Biochemist: The target is a transport-associated OB type 2 domain-containing protein from Yersiniaceae, possibly just one domain of it.

Target sequence: MRDDIQFTLQPSSGAQSYGRGDTVRLTTANLRHEYQIDVSILFREGNVFHGSVIAAAPRLDIPLKAWEINPGEEVVFRKENIAKALPGAR

Starting minibinder, 79 residues: MPALRVFKDILANPDAPLSDIKMYIHNITLLSAKISDNEKLIDKVFYLNDLAYKSKDKEEAKRLGREFAKIVEEILAEQ

This is the structural model for those sequences.
């Protein structure tokens, strides 16, 4: 589990509710490179979500060996980090 | 493979950007290569990923993506 990654804050999602099986998009804030990642939510503990990375894309085209986050890793994040939900993922 | 289910929804979404199609083809290619020893199928997957990477046309990328998904289904069926 990666609890060392921080994500950017996103415009308010309002009353949007997210749960297990939803896929959400995050942007990393504290890594050497900026990554867009899509994460499947596993569970929630209060305001903290736990999810599994299903896809990652660095903003710059960098070699795979240099990637700091990869599919299959688990991350922790907050509702305020969610840029959008991707439809139909369960 | 959760990424494949999301990818199929991306292909069905007329508003999905070309970049999302490319992102998922690339990531699914990497995942497929980790789970399969079938060089023929993996070669096809890498070939389609290369074509999608070079594509600048969303409808072409969607067509490539549909073909790509069929091959990934074959890989998963062998597991």
């Amino acid at each position: 589990m990666r609890d060392d990654i921080q994500f950017t804050l996103q415009p308010s999602s309002g009353a949007q509710s997210y749960g297990r099986g939803d896929t959400v998009r995050l942007t990393t804030a504290n890594l050497r490179h900026e990554y867009q990642i899509d994460v499947s939510i596993l569970f929630r503990e209060g305001n903290v979500f736990h999810g599994s990375v299903i896809a990652a894309a660095p903003r710059l085209d960098i070699p795979l060996k240099a990637w700091e986050i990869n599919p299959g890793e688990e991350v922790v994040f907050r509702k305020e980090n969610i840029a959008k939900a991707l439809p139909g993922a369960r | 493979m959760p990424a494949l289910r999301v990818f199929k929804d991306i292909l069905a979404n007329p508003d999905a950007p070309l970049s999302d199609i490319k992102m998922y083809i690339h990531n699914i290619t990497l995942l497929s290569a980790k789970i399969s020893d079938n060089e023929k199928l993996i070669d096809k997957v890498f070939y389609l990923n290369d074509l999608a990477y070079k594509s600048k046309d969303k409808e072409e990328a969607k067509r490539l993506g549909r073909e790509f998904a069929k091959i990934v289904e074959e890989i998963l069926a062998e597991q």

Where does the binder sit?

Structural biologist: On the target's strands, around R25, D38 and I54 to A57, and on nearby loop and helix residues, including L64, W67, P71 and the C-terminal tail. All structures and outcomes here come from computation, not laboratory measurement.

Biochemist: The starting design is our baseline. Its P2 grazes target I54, R5 hydrogen-bonds to the backbone of target R90, and D9 rests on target G88. What do P2->R, R5->K and D9->R do?

Structural biologist: Predicted affinity hardly moves, so the baseline stays. R2 lies against target I54 and R9 against P87 and G88, while K5 loses the hydrogen bond. Gains and losses may cancel.

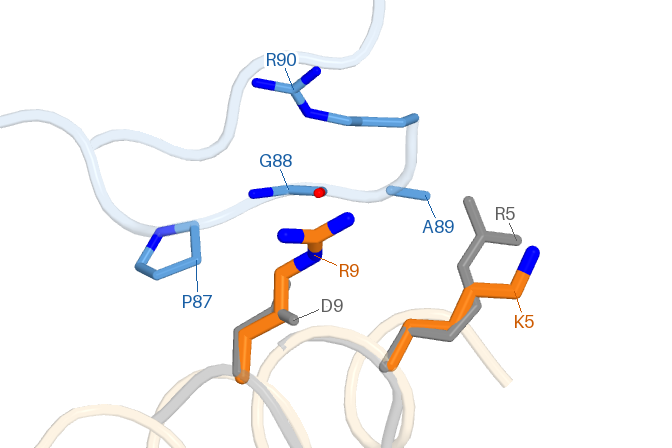
D9->R and R5->K beside target P87 to R90, with old side chains gray, new ones orange and target residues blue. The close-ups each come from a single predicted structure, whose polar contacts are dashed; the description keeps to bonds found in a majority of the models.

Biochemist: And D9->A alone, in helix 1 beside target G88?

Structural biologist: That is expected to help, and it becomes the baseline. A9 meets target P87, whose nonpolar ring may suit a small neutral neighbor better than a charged one.

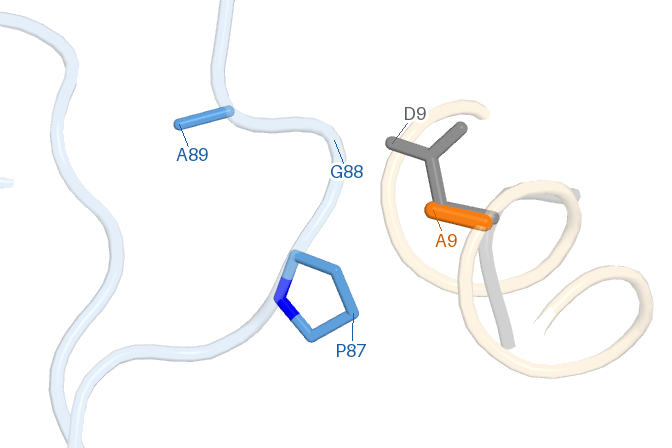
D9->A with target P87, G88 and A89.

Biochemist: What about V6->I, A9->L and Y24->F? V6 touches target T23, I54 and L86, A9 touches P87, and Y24 lies on A55 and hydrogen-bonds to D38.

Structural biologist: They are expected to hurt badly. No reliable binding arrangement emerges. Phenylalanine lacks the hydroxyl that bonds to target D38, though crowding from the other two substitutions could also matter.

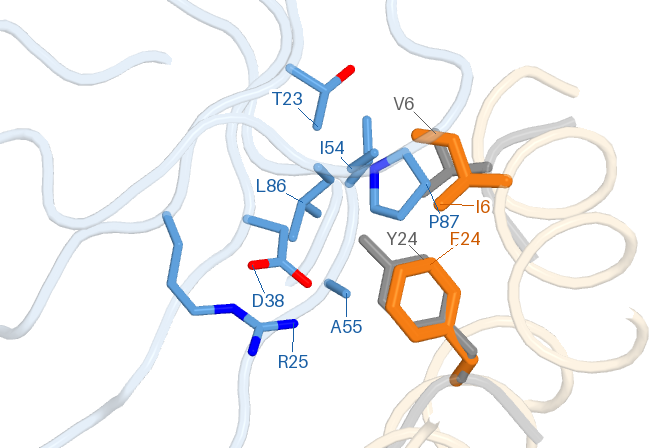
V6->I and Y24->F with target T23, D38, I54 and L86.

Biochemist: Suppose we take P2->F, V6->N and M23->W. P2 and V6 adjoin target I54, and M23, in helix 2, covers target A55 to A57.

Structural biologist: This design is expected to reduce affinity sharply, and its placement on the target is uncertain. A polar asparagine may suit I54 poorly, or the new rings may not fit.

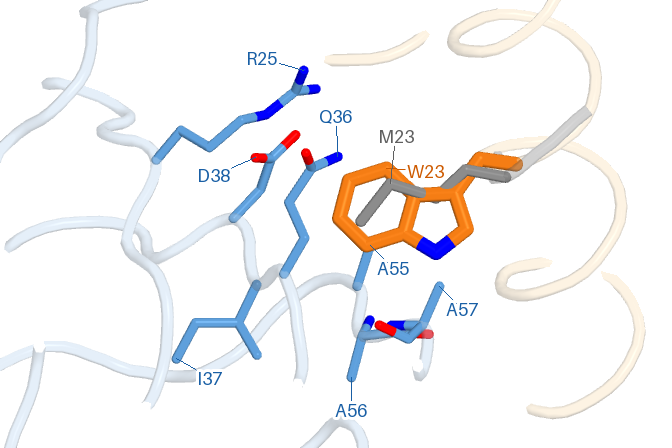
M23->W with target Q36 to D38 and A55 to A57.

Biochemist: How about P17->E, H26->L and L48->Y? H26 contacts target W67, while P17, in a loop, and L48, in helix 3, have no lasting target partner.

Structural biologist: Together they are expected to enhance affinity greatly, and all three join the baseline. L26 reaches both L64 and W67 on the target, N27 adds packing against A56, and L30 and L31 settle on P71. Leucine plausibly suits this hydrophobic patch, but its contribution isn't isolated.

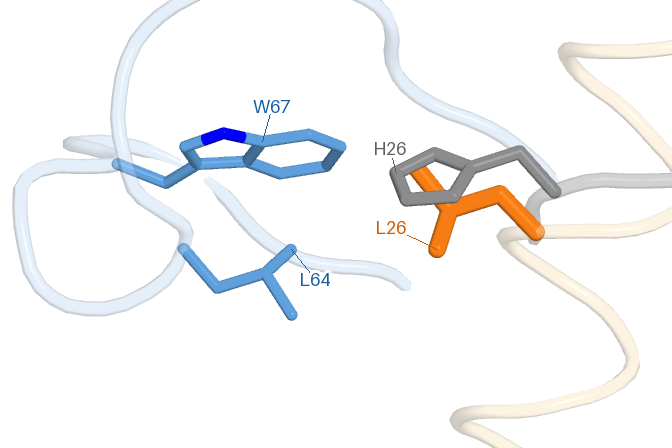
H26->L with target L64 and W67.

Biochemist: Binder D20 forms a salt bridge with target R25, L26 sits on that patch, and Y53 hydrogen-bonds to target D61. What of D20->P, L26->P and Y53->I?

Structural biologist: A large loss of affinity is expected. Both polar links vanish, and P26 keeps only target W67. Two prolines probably also distort helix 2, since proline cannot donate a backbone hydrogen bond.

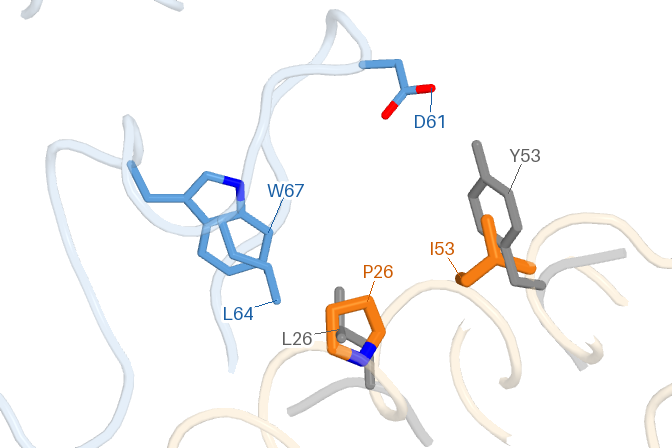
L26->P and Y53->I with target D61, L64 and W67.

Biochemist: And D20->W, N27->L and K34->A? D20 pairs with target R25, while N27 and K34 hydrogen-bond to the target backbone at A56 and P71, respectively.

Structural biologist: These are expected to hurt severely, leaving no convincing complex. None of the new side chains can reproduce those polar links, which may hold helix 2 in register.

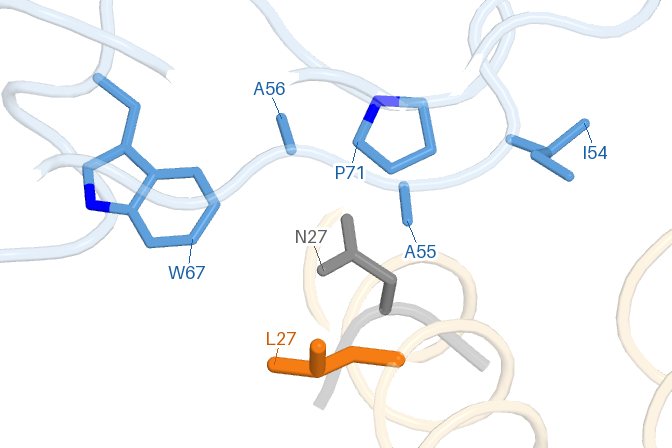
N27->L with target A55, A56 and P71.

Biochemist: What happens with R5->E, L31->P and K34->M? In this baseline R5 rests on target G88, and L31 and K34 engage target P71.

Structural biologist: Affinity is expected to fall steeply. All three positions lose steady contact, and binder L26 and N27 lose some packing, although D20 gains a salt bridge to target K84. The helical proline and the missing K34 bond are both suspects.

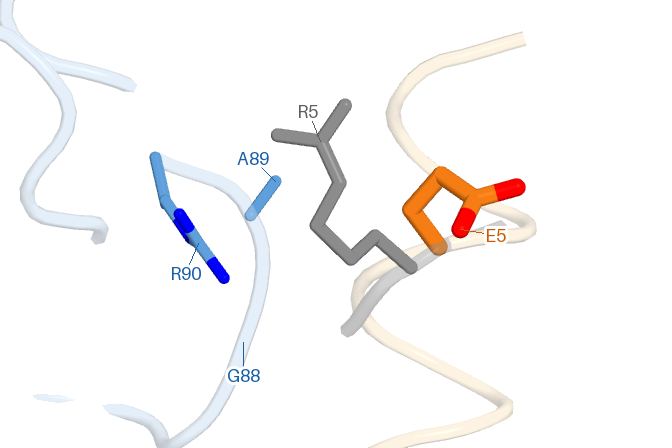
R5->E with target G88, A89 and R90.

Biochemist: Consider R5->Q, M23->W and Y53->K, where the old residues meet target G88, A55 to A57, and D61, respectively.

Structural biologist: That design is expected to reduce affinity. W23 spreads onto target Q36 to D38, but the D61 bond goes and binder L26 leaves its patch. The bulky ring may gain local contacts by shifting the helix.

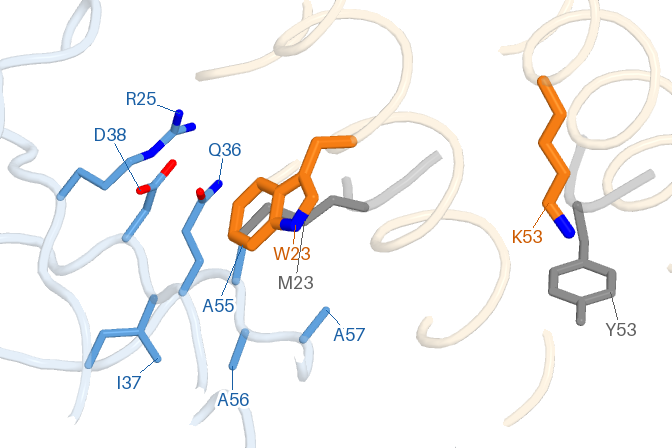
M23->W and Y53->K with target Q36 to D38 and A55 to A57.

Biochemist: What does R5->N do alone, next to target G88?

Structural biologist: It is expected to be roughly neutral, and the baseline stands. N5 touches target A89 instead, apparently an even trade.

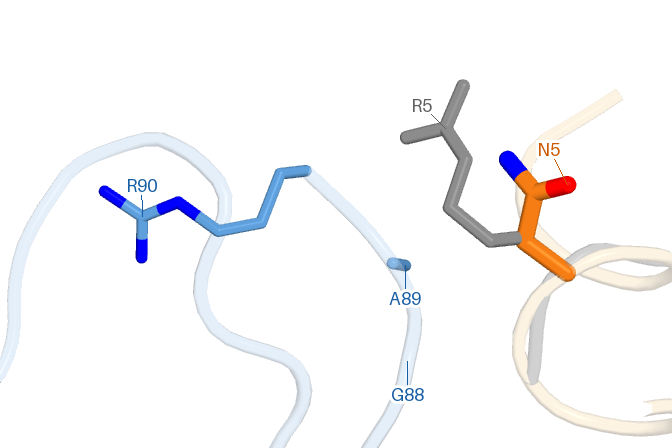
R5->N with target G88, A89 and R90.

Biochemist: And P2->F alone? P2 only brushes target S40 and I54.

Structural biologist: It is expected to hurt. F2 lies against target S40 and A89, so the contacts don't explain the loss.

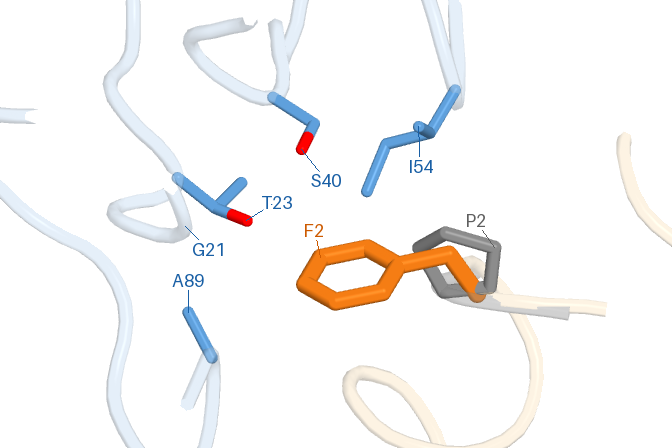
P2->F with target S40, I54 and A89.

Biochemist: What about R5->S, shortening the side chain on target G88?

Structural biologist: Little change is expected, so R5 stays. S5 only skims G88, suggesting that this contact contributes little.

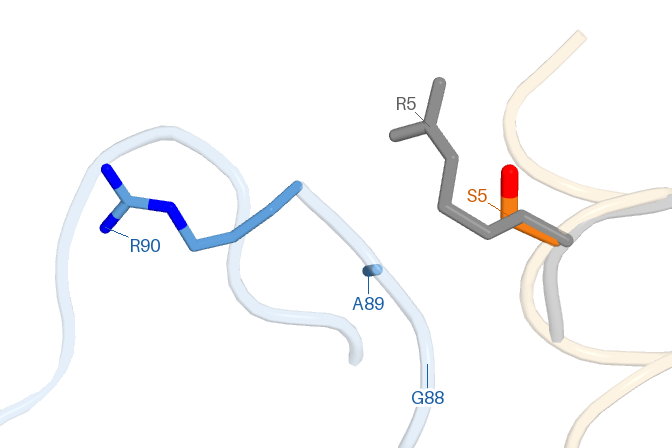
R5->S with target G88, A89 and R90.

Biochemist: Take R5->K, F7->L and L26->F. R5 meets target G88, F7 has no stable target contact, and L26 spans target L64 and W67.

Structural biologist: The combination is expected to reduce affinity. K5 grazes the target's tail and L7 remains unengaged. F26 keeps only W67, and binder L30 and L31 leave target P71. The ring may displace helix 2, or L7 may alter the binder's own packing.

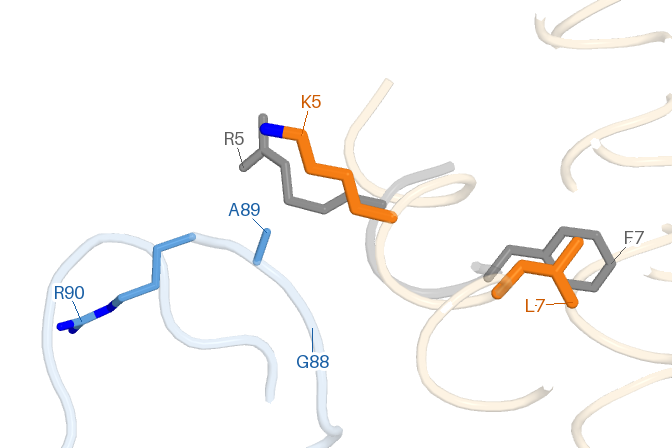
R5->K and F7->L with target G88, A89 and R90.

Biochemist: How do A3->T, N27->Y and L31->F fare? A3 brushes target I54, N27 nestles against A55, A56 and P71, and L31 touches P71.

Structural biologist: They are expected to hurt greatly. T3 gains a hydrogen bond to the backbone of target I54, and Y27 reaches further, but the A56 bond disappears and binder positions 26, 30 and 31 lose packing. Larger rings may prop the helix away.

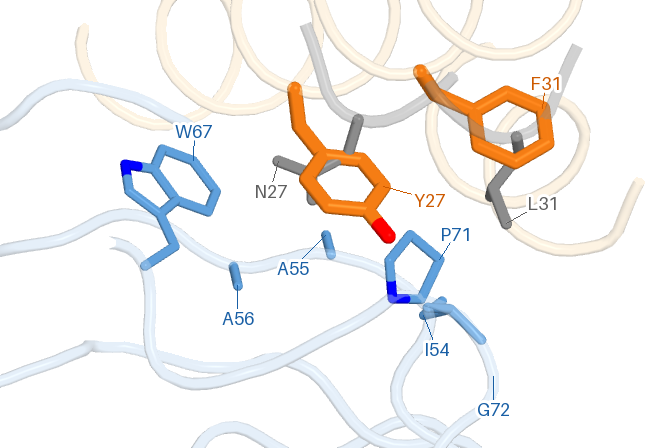
N27->Y and L31->F with target A56, W67 and P71.

Biochemist: And D20->M, Y24->Q and K34->T, replacing the polar partners of target R25, D38 and P71?

Structural biologist: Much weaker binding is predicted, with no dependable docking. Methionine cannot form the salt bridge, and the shorter glutamine and threonine may not reach their partners.

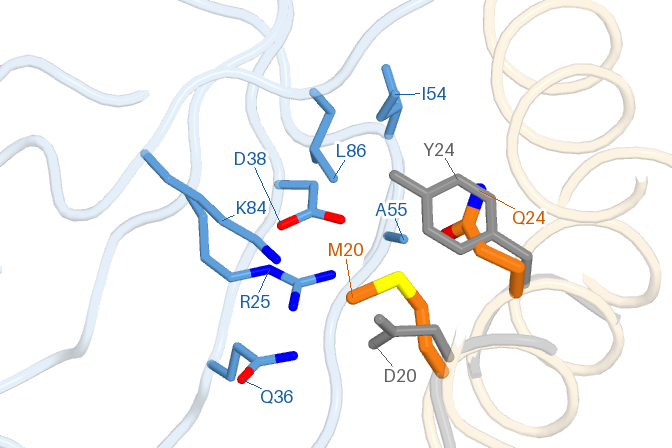
Y24->Q and D20->M, overlaid on the baseline pose, with target R25, D38, I54 and A55.

Biochemist: What of A9->S, Y24->V and L30->I? A9 contacts target P87, Y24 contacts D38, I54 and A55, and L30 contacts L64 and P71.

Structural biologist: They are expected to reduce affinity substantially. The binder finds no clear position. Valine offers neither ring nor hydroxyl, and beta-branched residues may also weaken helix 2.

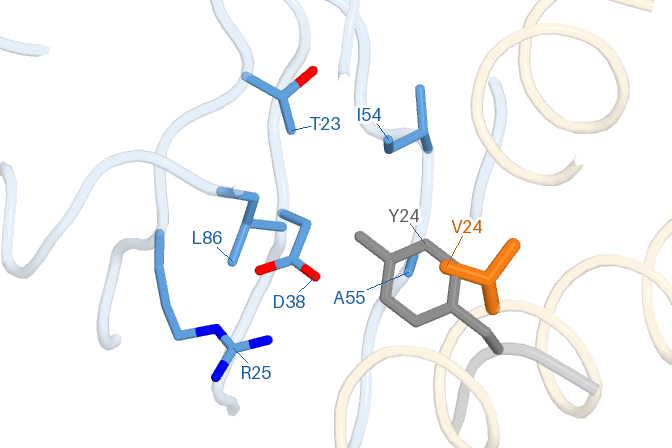
Y24->V with target D38, I54 and A55.

Biochemist: And Y24->W alone, where tyrosine bonds to target D38 and lies on I54 and A55?

Structural biologist: That single substitution is expected to hurt severely, and no trustworthy complex results. An aromatic ring is apparently not enough: the site probably needs tyrosine's size and hydroxyl placement.

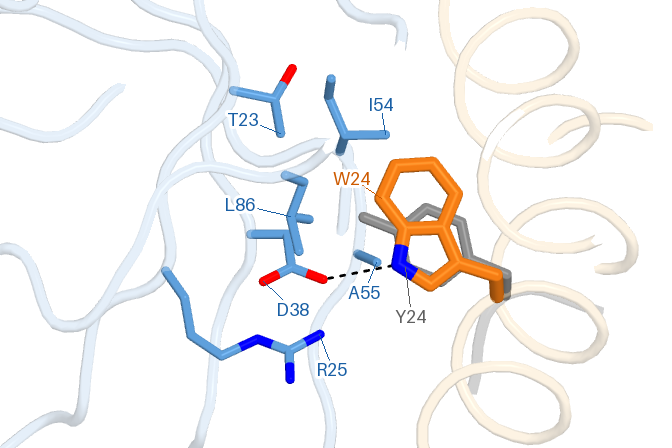
Y24->W with target D38, I54 and A55.

Biochemist: Which design comes out best?

Structural biologist: The one carrying D9->A, P17->E, H26->L and L48->Y. It is expected to bind far better than the start, and its interface is predicted with confidence.

Final sequence: MPALRVFKAILANPDAELSDIKMYILNITLLSAKISDNEKLIDKVFYYNDLAYKSKDKEEAKRLGREFAKIVEEILAEQ

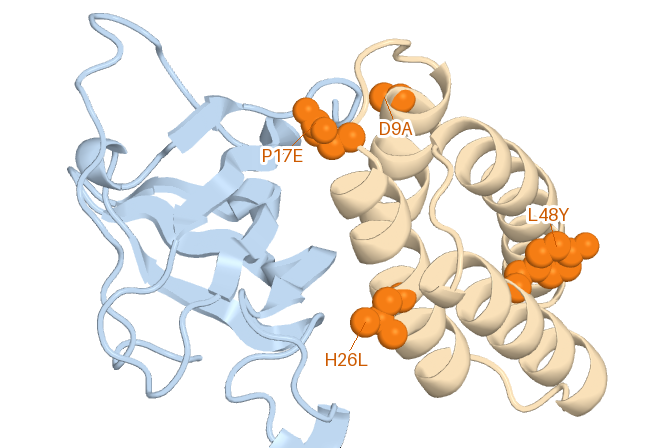
The whole complex, with the target pale blue, the binder pale orange and the substituted side chains as orange spheres.

Biochemist: So what does this target want from a binder?

Structural biologist: The predictions favor an intact helix 2 that combines polar anchors with moderately sized hydrophobic side chains. The anchors are binder Y24 to target D38, D20 to target R25, and N27 and K34 to the target backbone, with Y53 reaching target D61 from helix 3. Of these, only Y24 is examined alone. For packing, they favor M23 over the target's alanine stretch and leucines at 26, 30 and 31 across target L64, W67 and P71.

In helix 1, they favor alanine at 9 and probably valine at 6, while position 5 tolerates several polar residues. They disfavor phenylalanine at 2, tryptophan at 24, and designs that remove anchors or put prolines or bulkier rings into helix 2. Extra contact at one position can come with lost fit elsewhere.